# Mutations in a nanobody against a Pseudomonas histidine kinase

The target was a histidine kinase from Pseudomonas, possibly a single domain of it.

Target sequence: MKDIQKDLQTTANDLESISLNLAGHAVFLQHSIHARDAADVSQQVIKLQDTVDDLRTVADRIKP

Starting nanobody, numbered sequentially along the chain: QVQLVESGGGLAKPGGSLRLSCVATGTISNINVAGWYRQAPGKDRELVAEITSLGATKYADSVKGRFTISRDDAKNAVYLQMSDLKSEDTAVYYCNIHIVIRRGGPIEILEYWGQGTRVTVSS

Predicted starting complex, target first:
């Protein structure tokens, strides 16, 4: 159970890092006049962050 | 409380080279987007080069093949290697960064600018 909790927390942290990098890439796309692509990337960032929150919620339920 | 310290500007001859450095100090997480802008007297500030934490790069057409942007995340540093300098490259060069953070809600995008470093290219 502690190994699963650590795996979930590590995965959530990795996904959050990816989402922040993609959010920065959306800024980069905005600067490149690719506003539709920036909006598409931003949408995926939101989905990743929802998944991060879900993983952390599950991990917290494993704790005492 | 992020501060950007630019260096490496100065006087160069046409065809010469300079390397600009921008080091971020203070309470800082990962730099997600970094770039160099320049402003010549009487002109608008323009993007010169930009790089993301994913390694994507973009250059102004006027500097492609002559300038290279790079980053060193361990040092929180951003560099602009300028080669084959031309008089048209004379400007004040500004470092710009974006830091993306999340504190349990929507993301926050924090933008910072350096004070500028002057580059002069003349014969």
């Amino acid at each position: 159970m502690k190994d699963i909790q650590k795996d979930l927390q590590t995965t959530a942290n990795d996904l959050e890092s990816i989402s922040l990098n993609l959010a920065g890439h959306a800024v980069f796309l905005q600067h490149s006049i690719h506003a539709r692509d920036a909006a598409d990337v931003s949408q995926q960032v939101i989905k990743l962050q929802d998944t991060v929150d879900d993983l952390r919620t599950v991990a917290d339920r494993i704790k005492p | 409380q992020v501060q950007l310290v630019e260096s490496g500007g100065g006087l160069a001859k046409p065809g010469g080279s300079l390397r600009l450095s921008c080091v971020a100090t203070g309470t800082i997480s990962n730099i997600n987007v970094a770039g160099w802008y320049r402003q010549a007297p009487g002109k608008d500030r323009e993007l010169v080069a930009e790089i993301t934490s994913l390694g994507a790069t973009k250059y102004a057409d006027s500097v492609k093949g002559r300038f290279t942007i790079s980053r060193d995340d361990a040092k929180n540093a951003v560099y602009l290697q300028m080669s084959d300098l031309k008089s048209e490259d004379t400007a004040v060069y500004y470092c710009n960064i974006h830091i993306v953070i999340r504190r349990g809600g929507p993301i926050e995008i924090l933008e910072y600018w350096g004070q500028g470093t002057r580059v002069t290219v003349s014969s």

All structures and binding effects were computed, not measured.

## 1. L54K

Binder L54, in CDR2, lay against target N21 and H25. Following L54K, the complex showed impaired predicted binding, and the starting design remained the template. The variant could not be placed reliably on the target. A charged lysine probably suited this patch less well than a nonpolar side chain.

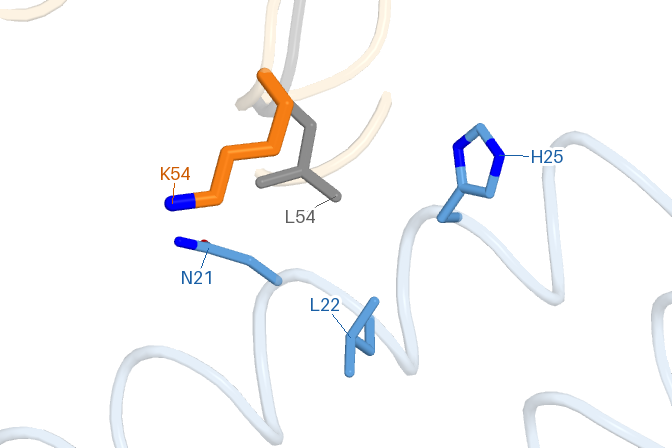
L54K laid onto the template's pose, with the old side chain gray, the new one orange and target N21, L22 and H25 blue. These views use one predicted model apiece and draw its polar contacts as dashes; some don't hold up in repeat predictions, and the text doesn't count them.

## 2. V33S and K58Y

Binder V33, in CDR1, touched target G24 and V27, while K58, in CDR2, met target F28 and S32. The pair was predicted to weaken the interaction and was dropped. No dependable binding geometry emerged. Serine may have covered the nonpolar helix surface poorly, although the tyrosine could also have been responsible.

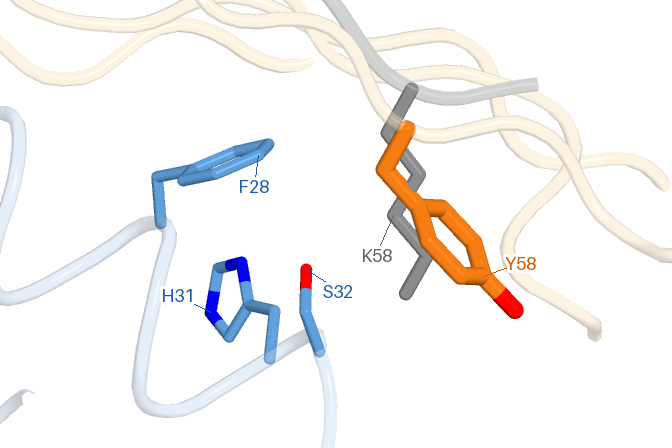
K58Y beside target F28, H31 and S32.

## 3. T52Y, S53K and I107N

In CDR2, T52 rested on target F28 and S53 hydrogen-bonded to target N21; I107, in CDR3, grazed target L20, A23 and Q49. The mutations made predicted binding much weaker and were discarded. The complex was too uncertain to assign contacts, but two large side chains replacing small neighbors may have crowded the helix.

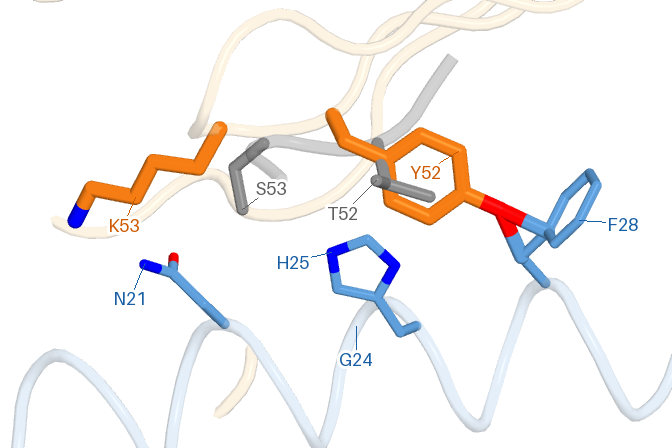
T52Y and S53K with target N21, G24, H25 and F28.

## 4. K58M

Binder K58 lay against target F28 and S32 without forming a salt bridge. The predicted effect of K58M on binding was positive, and the variant became the template. Methionine touched the same residues, probably preserving lysine's aliphatic packing without the cost of partly burying a charge.

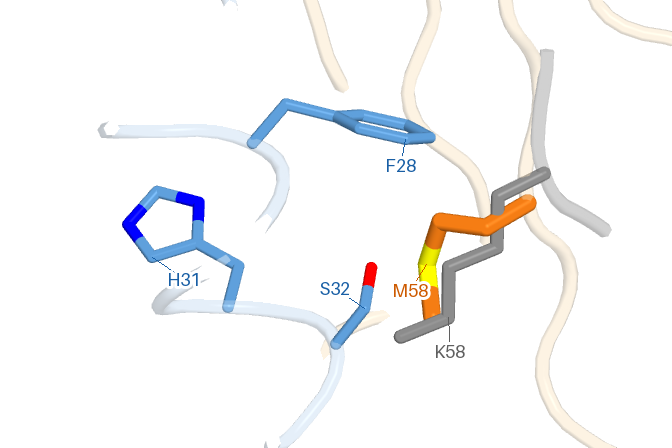
K58M beside target F28, H31 and S32.

## 5. E50D and R102G

In CDR2, E50 contacted target F28 and H31, hydrogen-bonding to the latter. In CDR3, R102 formed salt bridges with target E16 and D53, touched target Q49 and lay near the like-charged target R56. Against the template, the variant lost heavily on predicted binding and yielded no credible pose. Glycine cannot form those salt bridges, and the shorter aspartate may have failed to reach the histidine.

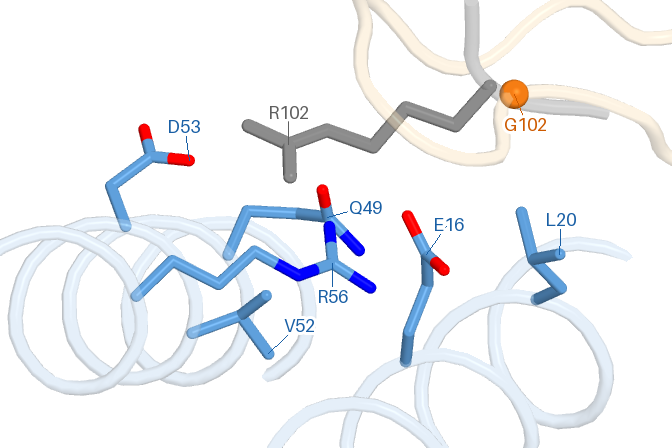
R102G with target E16, Q49, D53 and R56.

## 6. L54K and R102L

Binder L54 touched target N21 and H25, and binder R102 bridged target E16 and D53. Following these mutations, the complex showed severely impaired predicted binding, and the template stood. The new contacts were unresolved. The loss exceeded that from L54K alone in the earlier template, suggesting an added cost for removing the arginine.

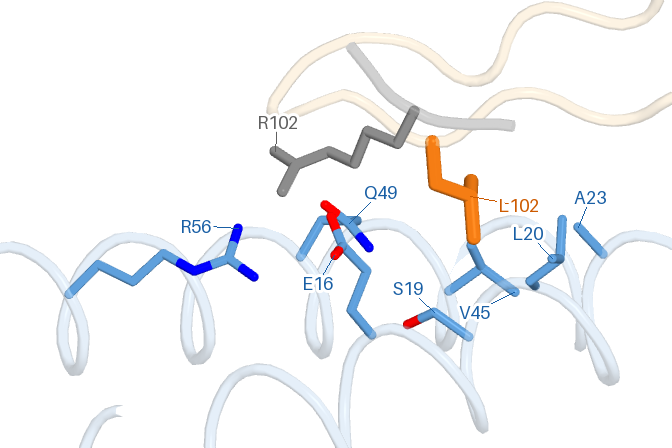
R102L with target E16, L20, Q49 and R56.

## 7. T52I

Binder T52 sat against target F28. T52I weakened the modelled interaction and was not retained. Yet isoleucine reached both target H25 and F28, while binder M58, R102 and I107 gained contacts with target H31, Q49 and L20, respectively. These additions did not explain the loss; a more extensive interface need not be more favorable.

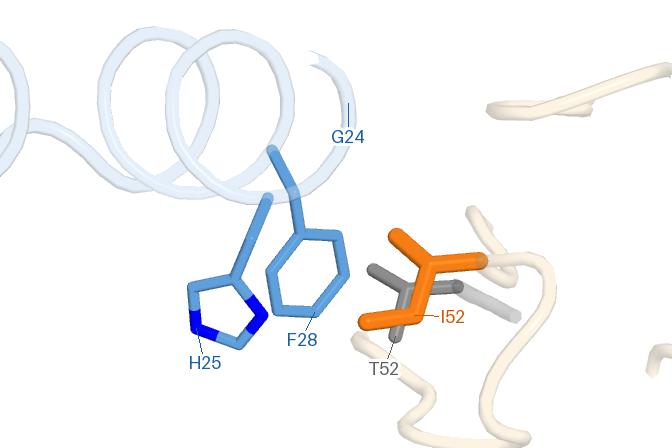
T52I beside target G24, H25 and F28.

## 8. M58Q and H98Y

Binder M58 contacted target F28 and S32, and H98, in CDR3, touched target V27. Together the mutations made predicted binding stronger, and both entered the template.

Glutamine stayed against target F28 and hydrogen-bonded to its backbone. Tyrosine spanned target V27 and H31, although binder V33 lost its contact with the former. Either the new hydrogen bond or the broader aromatic contact could have produced the gain.

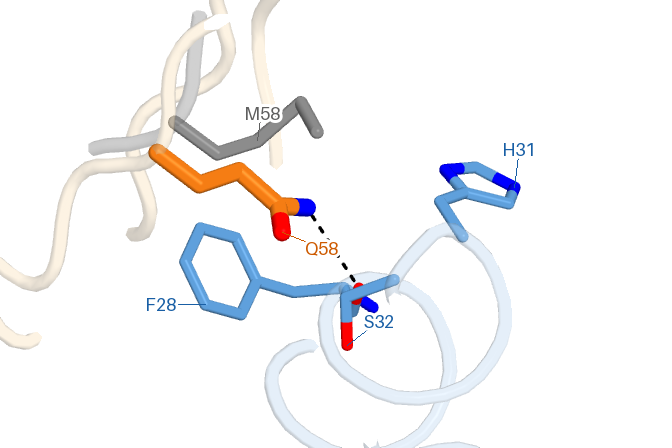
M58Q beside target F28, H31 and S32.

## 9. N30D, R102E and I109M

In this template, N30 of CDR1 only brushed target N21. In CDR3, R102 paired with target E16 and D53, and I109 touched target V27. The predicted effect on binding was negative, and the template was kept.

Neither new acidic residue held a steady contact, while methionine settled on target A23. Binder V33 regained target V27, and binder A56 lost target F28. The missing salt bridges were a plausible cause, though the contacts did not explain why this variant suffered less than those carrying glycine or leucine at position 102.

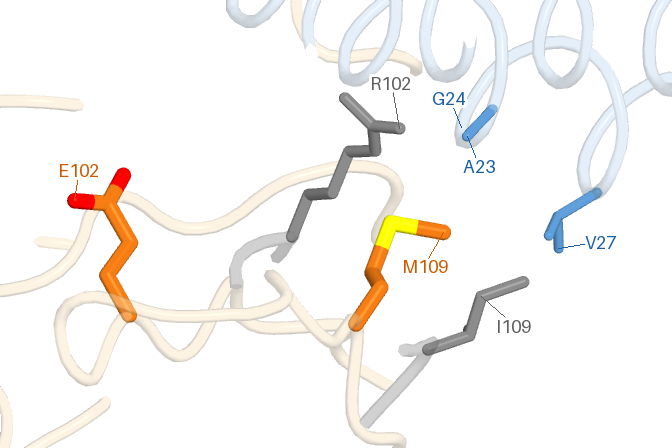
R102E and I109M with target A23, G24 and V27, the old binder laid onto the new pose.

## 10. Y98D

Binder Y98 lay across target V27 and H31. Against the template, Y98D was predicted to lose by a wide margin and was rejected. No reliable pose was found. This single mutation marked the position as sensitive, probably because a short carboxylate could not replace the ring's packing and was costly to desolvate beside valine.

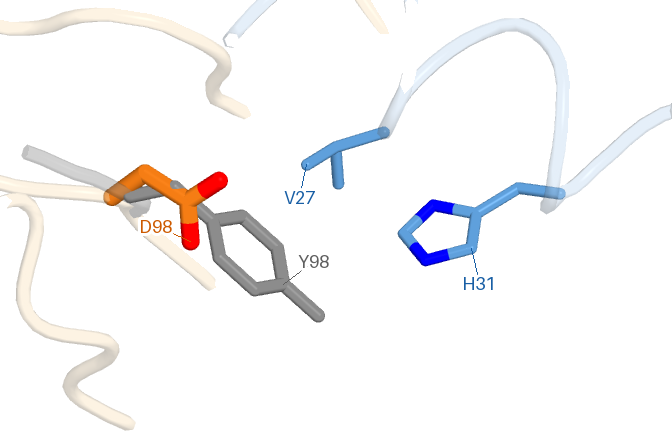
Y98D laid onto the template's pose, with target V27 and H31.

## 11. S53A, L54F and V100I

Binder S53 hydrogen-bonded to target N21, binder L54 touched target N21 and H25, and V100 of CDR3 met target L20. Following the three mutations, the complex showed improved predicted binding, and all were carried forward.

Alanine rested against target N21, phenylalanine covered target N21 and L22, and isoleucine contacted target A23. Better nonpolar packing apparently outweighed the lost hydrogen bond, although no single mutation could be credited.

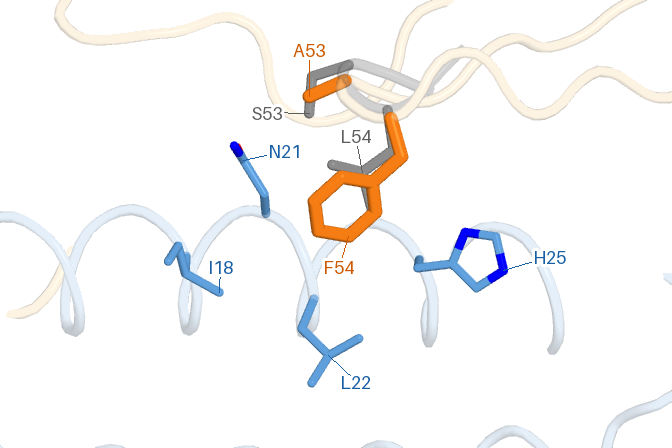
L54F and S53A with target I18, N21, L22 and H25.

## 12. T52S and T57F

In CDR2, T52 now touched target H25 and F28, while T57 only skimmed the latter. The pair weakened the predicted interaction and was set aside. Serine retained only target F28, and the new phenylalanine remained peripheral. Binder F54 gained target H25, but binder N30 lost a hydrogen bond to target N21. Removing threonine's methyl group may have loosened the fit.

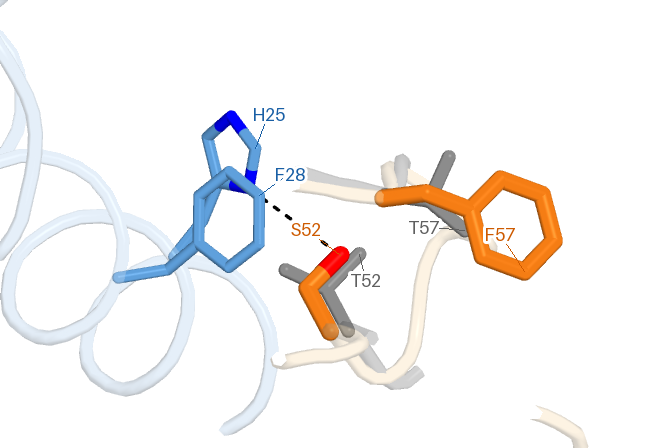
T52S and T57F with target H25 and F28.

## 13. V33I, R102M and I107V

Binder V33 touched target G24, binder R102 bridged target E16 and D53, and binder I107 grazed target L20, A23 and Q49. These mutations made computed binding much weaker, leaving the template unchanged.

Isoleucine extended its contacts to target V27 and F28, and valine stayed marginal. Methionine kept arginine's packing against target E16 and Q49 but formed no salt bridges, suggesting that shape alone was insufficient there.

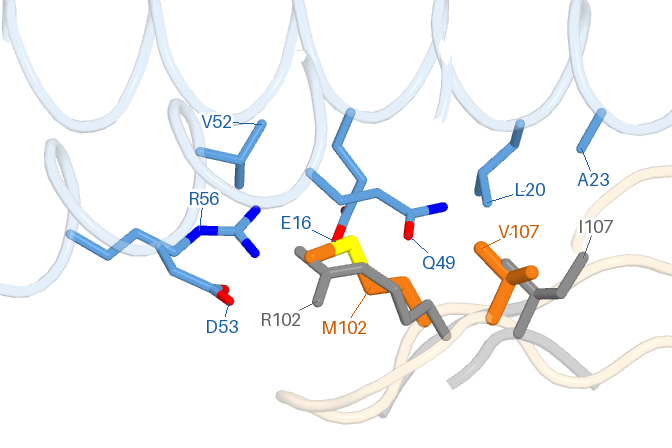
R102M and I107V with target E16, L20, Q49 and D53.

## 14. E50Y, F54L and I100S

Binder E50 engaged target F28 and H31, binder F54 covered target N21 and L22, and binder I100 met target A23. The predicted effect on binding was strongly negative, and none of the mutations was kept. The binding geometry was uncertain. Tyrosine may have disrupted the hydrogen bond to the histidine, while the two smaller residues offered less nonpolar surface.

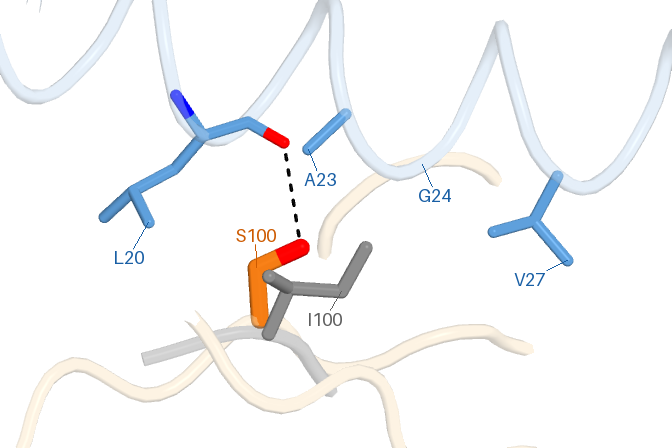
I100S with target L20, A23, G24 and V27.

## 15. N30S, F54I and R102Q

Binder N30 hydrogen-bonded to target N21, binder F54 lay on target N21 and L22, and binder R102 paired with target E16 and D53. Against the template, the variant lost on predicted binding and was dropped.

Serine made no stable contact, isoleucine retained only target N21, and glutamine hydrogen-bonded to target Q49. Binder N32 lost its hydrogen bond to target N21, and binder A53 its packing there. These losses and the absent salt bridges probably outweighed gains elsewhere, including a hydrogen bond from binder Y37 to target H31.

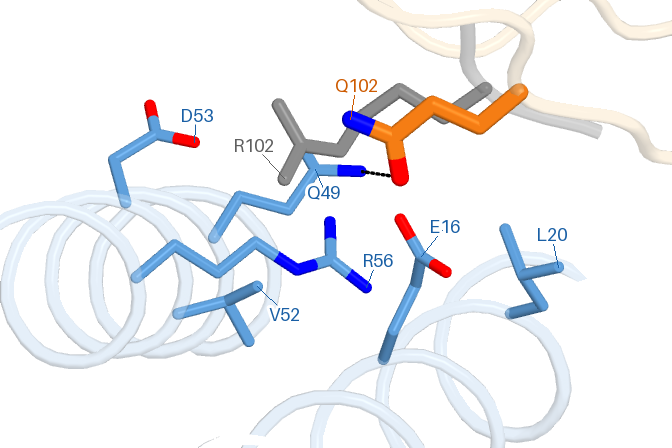
R102Q with target E16, Q49, D53 and R56.

## 16. F54L, I100P and I109T

Binder F54 contacted target N21 and L22, binder I100 touched target A23, and binder I109 now only brushed target V27. Following the mutations, the complex showed impaired predicted binding, and the template stood.

Leucine scarcely reached target N21, proline kept target A23, and threonine remained peripheral. Binder I107 packed more closely, but binder N30 and A53 lost their interactions with target N21. Loosening around that asparagine may again have contributed.

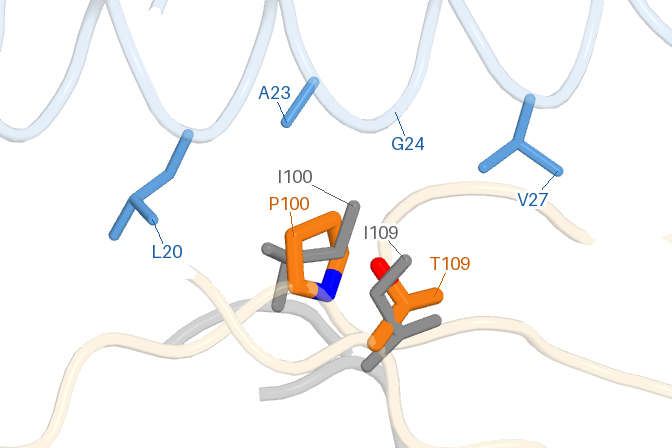
I100P and I109T with target L20, A23, G24 and V27.

## 17. E50V and I101V

Binder E50 touched target F28 and hydrogen-bonded to target H31, whereas I101, in CDR3, grazed target L20. The pair greatly weakened the predicted interaction and was rejected. No trustworthy pose emerged. E50V was the likelier cause, since it removed a hydrogen-bonding group while I101V was conservative, but neither was tested alone.

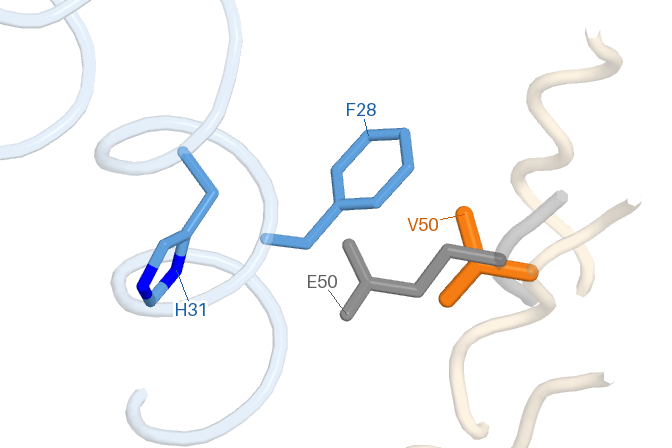
E50V beside target F28 and H31.

## The final design and the target's preferences

Variant 11 was the best design, with far better predicted binding than the start and a confidently modelled interface. It carried S53A, L54F, K58Q, H98Y and V100I.

Final sequence: QVQLVESGGGLAKPGGSLRLSCVATGTISNINVAGWYRQAPGKDRELVAEITAFGATQYADSVKGRFTISRDDAKNAVYLQMSDLKSEDTAVYYCNIYIIIRRGGPIEILEYWGQGTRVTVSS

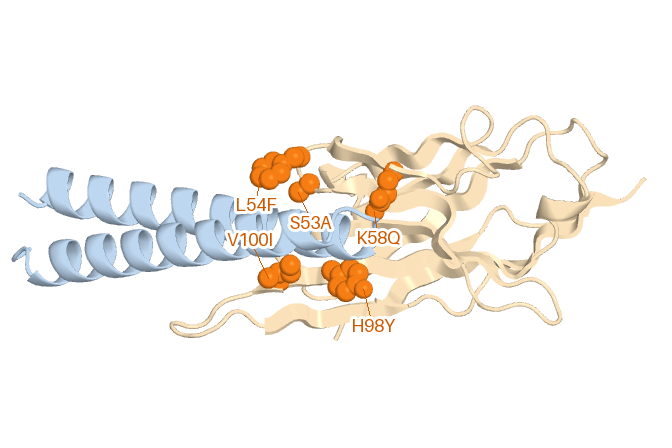
The final complex, with the target pale blue, the binder pale orange and side chains differing from the start as orange spheres.

The predictions favored nonpolar cover along the target helix from N21 to H31. Binder Y98 lay over target V27 and H31, and binder A53, F54 and I100, favored as a group, covered target N21, L22 and A23. Beside target F28, threonine was preferred at binder position 52. Position 58 did best with a flexible, uncharged side chain: methionine, or glutamine in combination with Y98.

Polar anchors completed the modelled interface. Binder N30 and N32 hydrogen-bonded to target N21, binder E50 did so to target H31, and binder R102 paired with target E16 and D53. Every variant replacing E50 or R102 fared worse, although each carried other mutations too. The predictions argued against removing these anchors, placing lysine at position 54 or aspartate at 98, and enlarging position 52 merely to add contacts.